# Fitting a minibinder to CDP-4-dehydro-6-deoxyglucose reductase

How can a binder cover small nonpolar side chains and exposed backbone while accommodating the charges around them? That is the problem posed by a helix and its neighboring loops on this Burkholderiales CDP-4-dehydro-6-deoxyglucose reductase.

Target sequence: MKARIEPGGFDFDTEPGLTLLQSAAAAGIELPSSCRNGTCRTCISKLRAGEVRYRIEWPGVSADEKAEGWILPCVAEPLGDVTLDVPHAFSHF

Starting binder, 86 residues: GPDDYAANRNVSVIRELSKKNQRRILRQLAKIIKNGGDVEDEEDEDDSADALMARLMIKNMKKAMKKGKRRMLKKLLKKVKKLVNQ

The two are predicted to dock like this:
């Protein structure tokens, strides 16, 4: 599966058993993160396309935020191809 | 420089993996640098997040070699050798 980062235009391969943050790290793509456990919301990003599920029961996003497409890549696993809006993403490759 | 920063970021990810998968990455990375990225992967039935990360990192190293990132990968190899030999 693949994830695409906008506006930077990066893409990377994803694994359904890994979070988006983990798959990005494996590709040398730096996403905003701090706690990496879904509480601090530093990684919050907008899902423009595709679907995710959460590895934890209580991710730090409200129902309204989820409805608008906000996700936490540090605890979100992709269900298929996804497109994320992450203006501050950086690629080291 | 940018290659050192990229290598350091990859090492910090690799450091969190099991010794088994660190050694797997070391073997495969050395082959990738020597052979220009055309390296057949090894079988592995392990579906743990650790093993998935290692396989995905190796895949990305092959891509990076084909994009001409040889210098960065050589720096990464030195750092991974140091990590594994601690």
């Amino acid at each position: 599966m693949k994830a695409r980062i906008e506006p930077g235009g990066f893409d990377f391969d994803t694994e359904p058993g890994l979070t988006l943050l983990q798959s990005a790290a494996a590709a040398g793509i730096e996403l905003p993160s701090s706690c990496r456990n879904g509480t601090c919301r530093t990684c919050i990003s907008k899902l423009r396309a595709g679907e995710v599920r959460y590895r934890i029961e209580w991710p730090g996003v409200s129902a309204d935020e989820k409805a608008e497409g906000w996700i936490l890549p540090c605890v979100a696993e992709p269900l298929g191809d996804v497109t994320l809006d992450v203006p501050h993403a950086f690629s080291h490759f | 420089g940018p290659d050192d920063y990229a290598a350091n970021r990859n090492v910090s990810v690799i450091r969190e993996l099991s010794k088994k998968n660190q050694r797997r990455i070391l073997r495969q990375l050395a082959k990738i640098i020597k052979n220009g990225g055309d390296v057949e992967d090894e079988e592995d039935e392990d579906d743990s997040a650790d093993a998935l990360m290692a396989r995905l990192m190796i895949k990305n190293m092959k891509k990076a070699m084909k994009k001409g990132k040889r210098r960065m990968l050589k720096k990464l190899l030195k750092k991974v050798k140091k990590l594994v030999n601690q």

Every structure and binding outcome here is computed rather than measured. Each mutant is made from the best design so far, and its substitutions carry forward only where stated.

## 1. Lys67Arg

Binder Lys67, in helix 3, has no stable target contact. What does arginine change?

Prediction: The mutant is about as likely to bind, by the model. Arg67 only grazes target Phe93, apparently adding little.

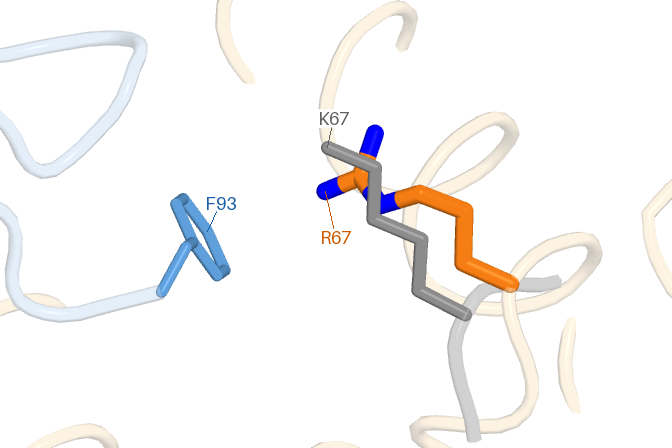
Lys67Arg near target Phe93, with the old side chain gray, the new one orange and target residues blue. Each close-up shows one of several predicted models, with close polar atoms joined by dashes; the text goes by what most predictions agree on, which may be fewer bonds.

## 2. Glu42Asp and Ala64Leu

Binder loop residue Glu42 lacks a steady partner, while Ala64 in helix 3 touches target Phe93. What follows from shortening one and enlarging the other?

Prediction: Predicted affinity hardly moves. Asp42 remains unengaged, Leu64 meets the same phenylalanine, and binder Glu16 loses its salt bridge to target Arg36.

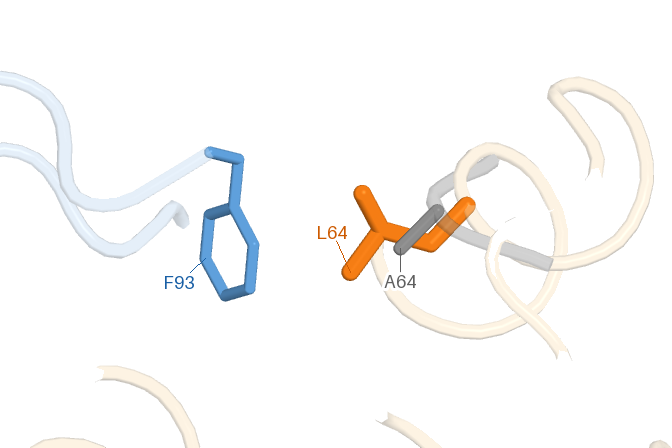
Ala64Leu beside target Phe93.

## 3. Val13Trp and Lys69Ala

Binder Val13 (helix 1) brushes target Ala25, and Lys69 (helix 4) brushes target Phe93. How do tryptophan and alanine fare?

Prediction: The designs come out about level. Trp13 covers target Ala25 and Ala26, while Ala69 loses touch. The pose shifts and helix 3 sheds some packing, perhaps cancelling the gain.

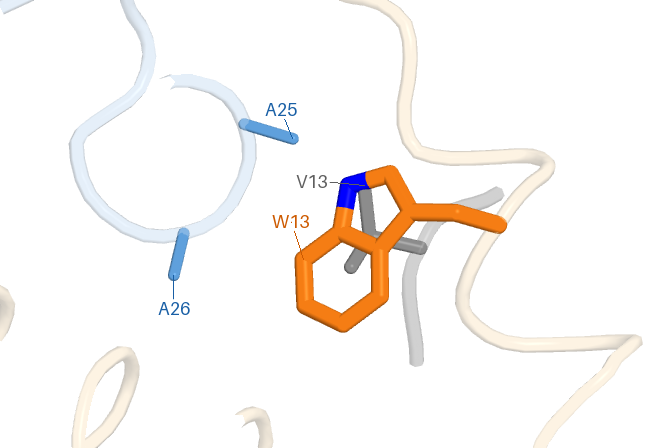
Val13Trp with target Ala25 and Ala26.

## 4. Leu56Tyr and Lys59Asn

In binder helix 3, Leu56 rests against target Asp13, Ser23 and Ala26, and Lys59 forms a salt bridge with that aspartate. What happens when both change?

Prediction: The mutant is far less likely to bind, by the model, and cannot be placed reliably. Crowding by tyrosine or loss of the charge pair could be responsible.

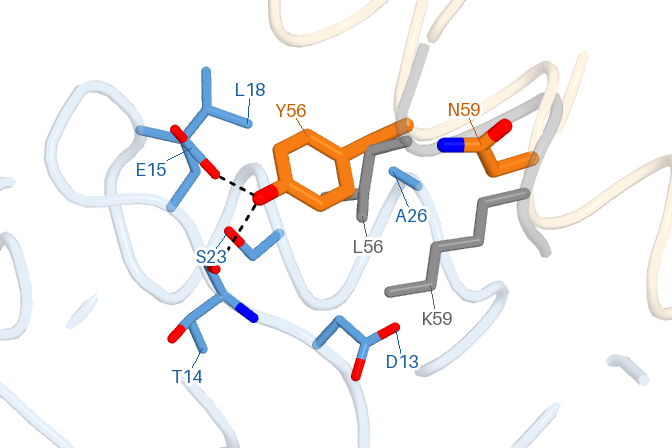
Leu56Tyr and Lys59Asn near target Asp13, Ser23 and Ala26.

## 5. Arg9Pro, Leu52His and Met57Tyr

Binder Arg9 (helix 1) touches target His92. In helix 3, Leu52 covers target Gly17 and Leu18, and Met57 meets target Ala26. How does this triple mutant compare?

Prediction: It is inferior by the score. Pro9 and Tyr57 keep their partners, His52 trades target Gly17 for a hydrogen bond to target Glu15, and binder Tyr5 leaves target His92. Proline may disturb helix 1, though its effect is not isolated.

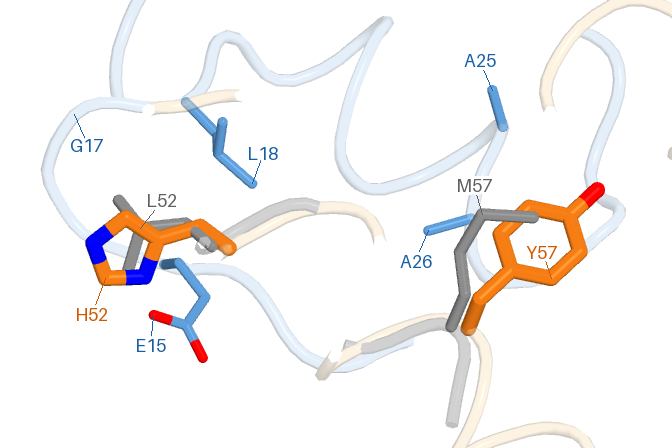
Leu52His and Met57Tyr near target Glu15, Leu18 and Ala26.

## 6. Asn10Tyr and Arg15Ser

In binder helix 1, Asn10 just reaches target Phe93, and Arg15 has no regular partner. What do tyrosine and serine bring?

Prediction: Predicted affinity is higher, and both substitutions carry forward. Tyr10 lies against target Ala26, Gly28 and Phe93 and hydrogen-bonds to that alanine's backbone, while binder Val13 settles onto target Ala25. Ser15 is unengaged. A ring with a polar tip plausibly suits this exposed backbone, but the pair is only tested together.

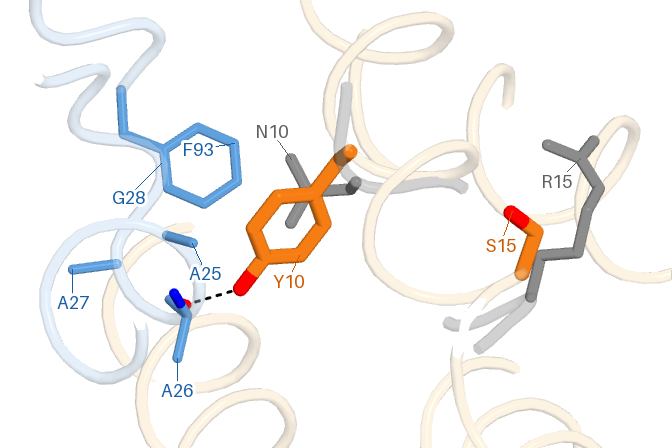
Asn10Tyr and Arg15Ser, with target Ala26, Gly28 and Phe93.

## 7. Met57Trp

Binder Met57 sits against target Ala26. How does a large aromatic side chain do here?

Prediction: It is expected to hurt. Trp57 keeps the contact, but binder Tyr10 loses both its packing and its hydrogen bond there, suggesting that the rings compete for space.

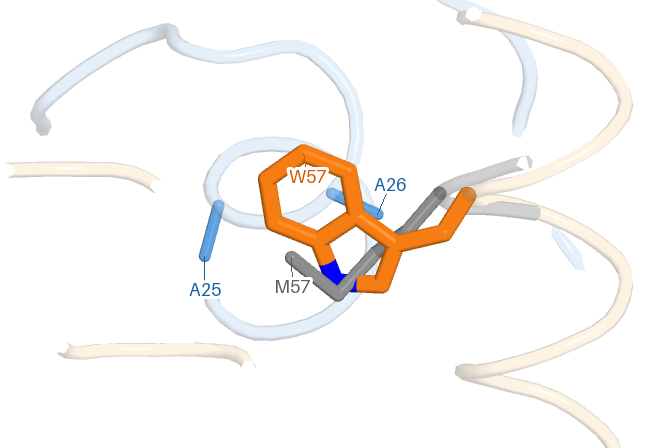
Met57Trp beside target Ala25 and Ala26.

## 8. Met57Ile

What if isoleucine replaces the same methionine over target Ala26?

Prediction: Expected binding is about unchanged. Ile57 holds the contact and seems compact enough to spare binder Tyr10's hydrogen bond, although that ring leaves target Gly28.

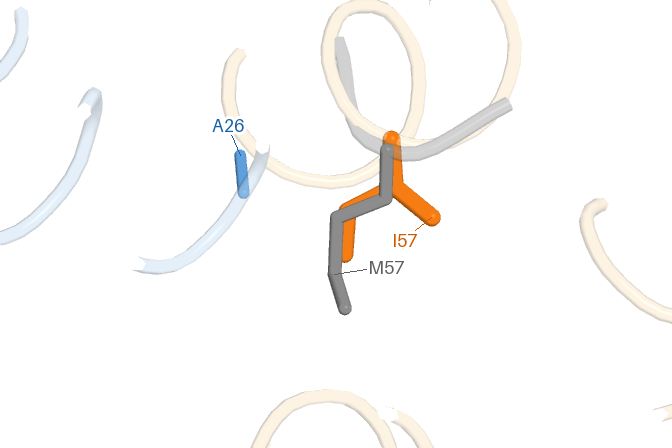
Met57Ile beside target Ala26.

## 9. Glu16Asn

Binder Glu16, in helix 1, forms a salt bridge with target Arg36. What does removing its charge do?

Prediction: The model sees little difference. Asn16 has no lasting contact, so the bridge probably contributes little, as is common for charge pairs exposed to water.

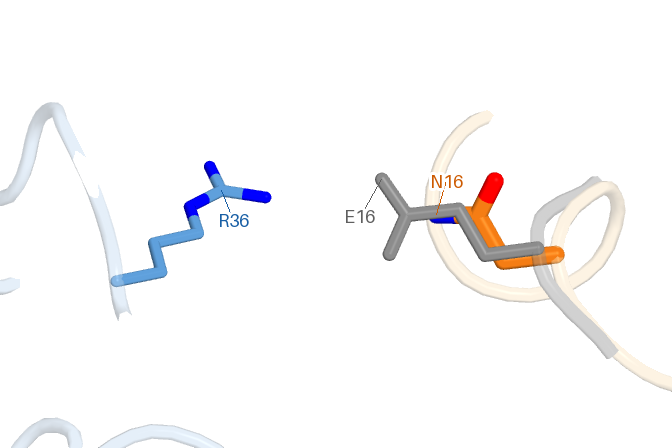
Glu16Asn near target Arg36.

## 10. Ser12Ala, Glu16Arg and Ala49Glu

Binder Ser12 (helix 1) has no steady partner, Glu16 pairs with target Arg36, and Ala49 (helix 3) skims target Gly17 and Leu18. Where does this combination land?

Prediction: It comes out ahead in the prediction, and all three substitutions stay. Glu49 touches target Leu18, hydrogen-bonds to target Gln22 and forms a salt bridge with target Arg55. These gains may outweigh placing Arg16 near the target's positive Arg36, though the individual effects are unresolved. Ala12 remains unengaged.

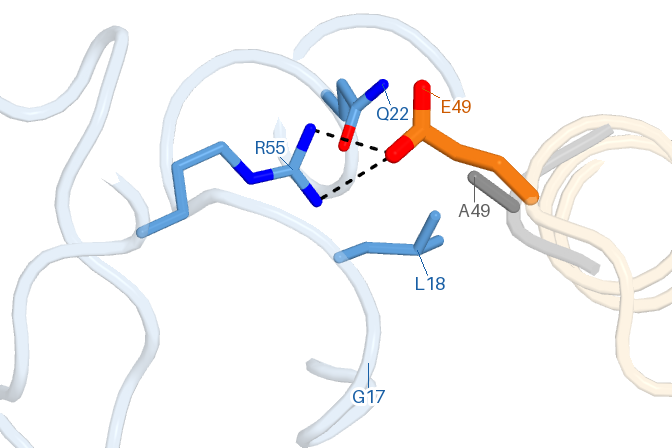
Ala49Glu with target Leu18, Gln22 and Arg55.

## 11. Asn60Glu

Binder Asn60, in helix 3, hydrogen-bonds to the target backbone at Ala26 and touches target Ala27. How does glutamate compare?

Prediction: Predicted affinity is far lower. Glu60 still meets target Ala27 but loses the hydrogen bond and lies near target Asp13. A carboxylate cannot donate to a backbone carbonyl as an amide can, and charge repulsion probably adds to the cost.

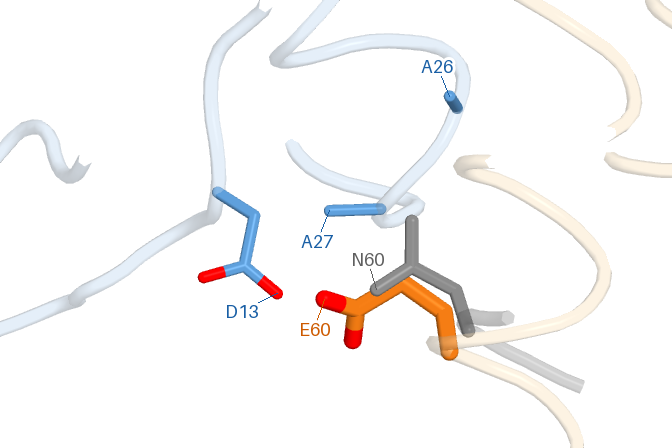
Asn60Glu with target Asp13, Ala26 and Ala27.

## 12. Arg16Gln and Leu56Phe

Binder Arg16 lies near target Arg36, and Leu56 now covers target Ser23 and Ala26. What do an amide and a ring do?

Prediction: The mutant falls far behind in the model. Gln16 grazes target Arg36, while Phe56 adds target Asp13, Thr14, Glu15 and Leu18 to its contacts. Both mutants with a ring at position 56 fare badly, suggesting excess bulk, although each carries a second substitution.

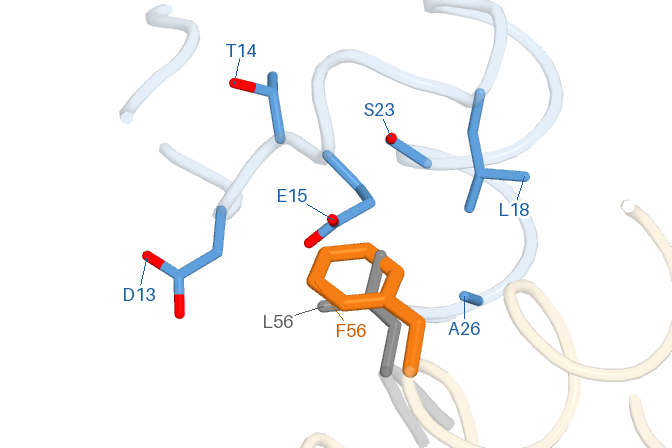
Leu56Phe among target Asp13, Glu15, Leu18, Ser23 and Ala26.

## 13. Ala6Leu, Tyr10Phe and Leu52Phe

Binder Ala6 (helix 1) touches target His92, Tyr10 bonds to target Ala26, and Leu52 covers target Gly17 and Leu18. How do these nonpolar replacements fare?

Prediction: Together they are expected to hurt. Leu6 adds target Phe93, Phe52 loses target Gly17, and Phe10 moves from target Ala26 to Ala27. Losing tyrosine's hydroxyl, and thus its hydrogen bond, is one plausible cause.

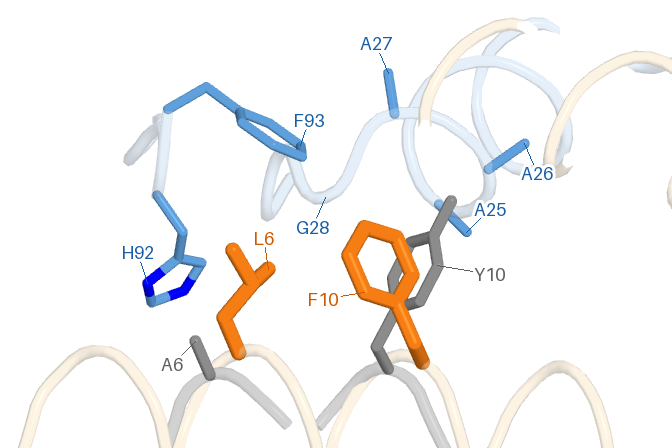
Tyr10Phe and Ala6Leu near target Ala26, His92 and Phe93.

## 14. Asn8Arg

Binder Asn8, in helix 1, makes no persistent target contact. Does arginine alter anything?

Prediction: The mutant is superior by the score and becomes the best design so far. Arg8 also lacks a steady partner, so the contacts do not explain the gain.

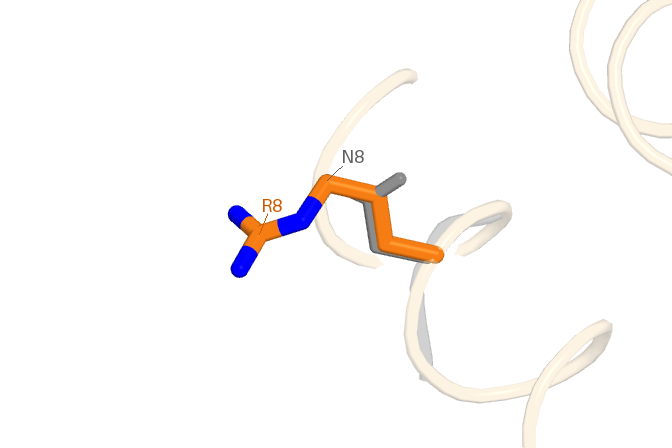
Asn8Arg, with no target residue near enough to draw.

## 15. Leu52Met

Binder Leu52 lies over target Gly17 and Leu18. What difference does a more flexible chain make?

Prediction: Predicted affinity stays similar. Met52 covers the same residues, so either nonpolar chain appears adequate.

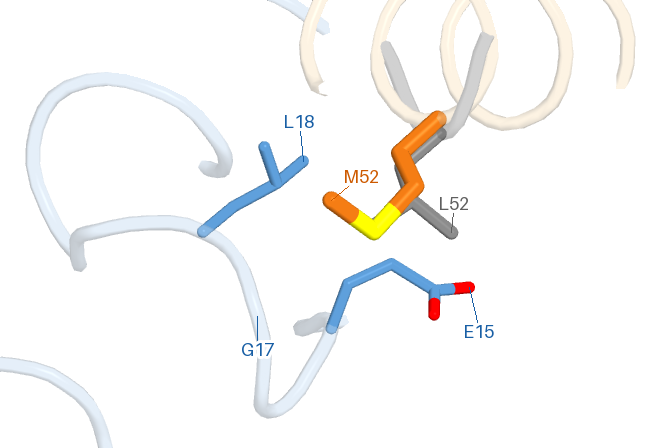
Leu52Met near target Glu15, Gly17 and Leu18.

## 16. Tyr5Arg and Met53Lys

Binder Tyr5 (helix 1) leans on target His92, and Met53 (helix 3) spans target Leu18, Gln22 and Ala26. What if both become positive?

Prediction: Binding is much less likely, by the model. Arg5 disengages, and both Lys53 and binder Asn60 lose packing against target Ala26. The missing ring, the cost of partly burying lysine's charge, or both may be responsible.

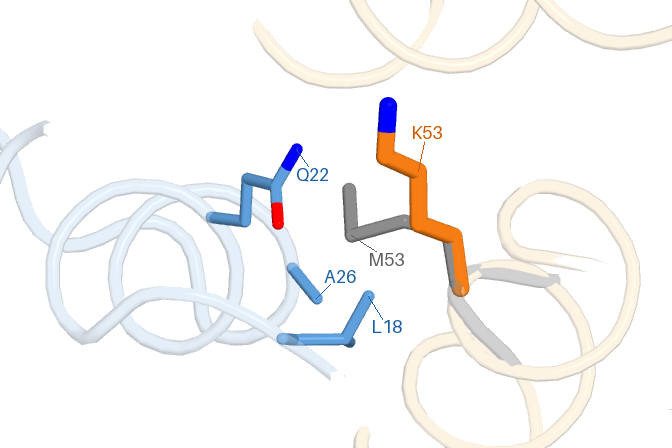
Met53Lys with target Leu18, Gln22 and Ala26.

## 17. Tyr5Phe and Met53His

Starting again with Tyr5 on target His92 and Met53 across target Leu18, Gln22 and Ala26, how do phenylalanine and histidine do?

Prediction: The result is roughly a tie. Phe5 keeps its partner, suggesting that the hydroxyl is dispensable. His53 gives up target Ala26 but hydrogen-bonds to the target backbone at Gln22, which may compensate.

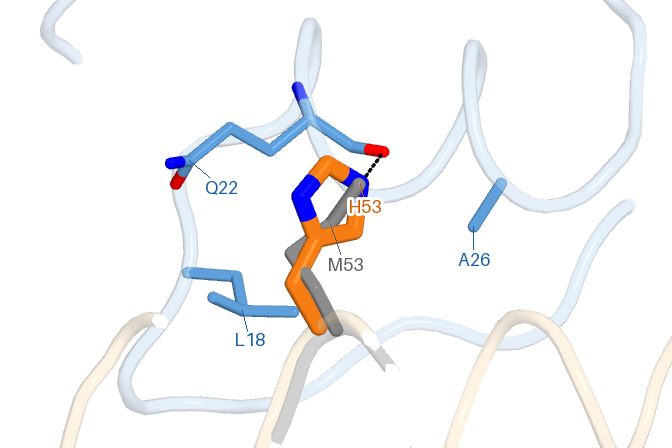
Met53His with target Leu18, Gln22 and Ala26.

## 18. Arg9His, Leu52Asn and Met57Ser

Binder Arg9 now pairs with target Glu30 and touches target His92. Leu52 covers target Gly17 and Leu18, and Met57 meets target Ala26. What do smaller polar residues do?

Prediction: Predicted affinity is lower. His9 exchanges the salt bridge for contacts with target Ala25 and Gly28, including a hydrogen bond to the alanine's backbone. Asn52 loses target Gly17, and Ser57 scarcely reaches target Ala26. Reduced nonpolar coverage may contribute.

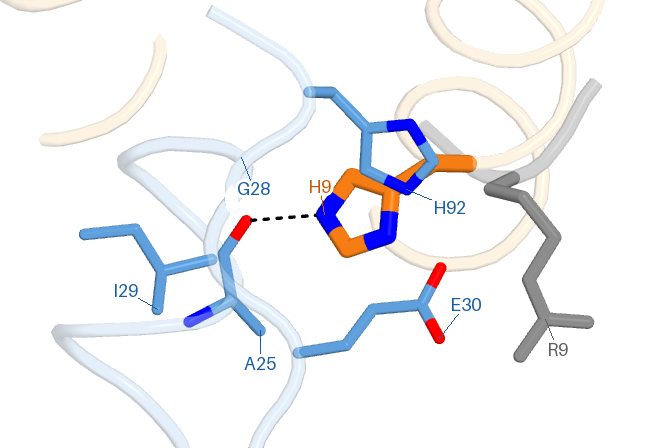
Arg9His among target Ala25, Gly28, Glu30 and His92.

## What this target wants from a binder

The best design overall is mutant 14, which carries Asn8Arg, Asn10Tyr, Ser12Ala, Arg15Ser, Glu16Arg and Ala49Glu. It comes out far ahead of the start in the prediction, with a confidently modelled interface.

Final sequence: GPDDYAARRYVAVISRLSKKNQRRILRQLAKIIKNGGDVEDEEDEDDSEDALMARLMIKNMKKAMKKGKRRMLKKLLKKVKKLVNQ

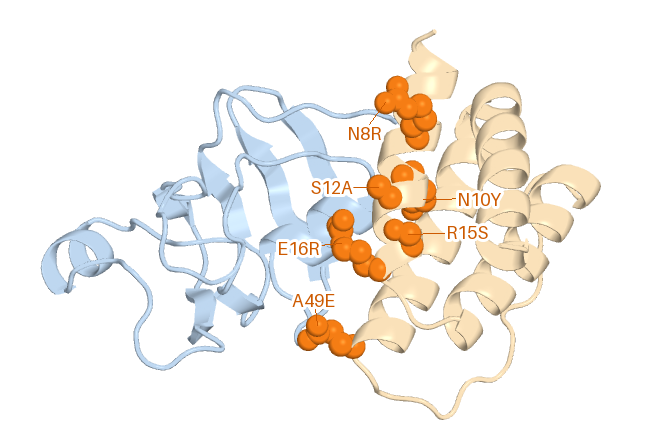
The final complex, with the target pale blue, the binder pale orange and side chains that differ from the start as orange spheres.

The predictions favor surrounding target Ala26 with two hydrogen-bond donors, binder Tyr10 and Asn60, and medium-sized nonpolar chains: Met53, Leu56 and methionine or isoleucine at 57. Histidine also appears tolerated at 53. Farther out, they favor leucine or methionine at 52 over target Gly17 and Leu18, and an aromatic ring at 5 against target His92. Binder Glu49 complements target Gln22 and Arg55, while binder Lys59 and Lys63 pair with target Asp13. Binder Arg8 is favored for reasons that remain unclear.

The predictions argue directly against glutamate at binder position 60 and tryptophan at 57. Less certainly, because these come in combinations, they disfavor rings at 56, positive charges at 5 and 53, proline at 9, small polar residues at 52 and 57, and removing Tyr10's hydroxyl.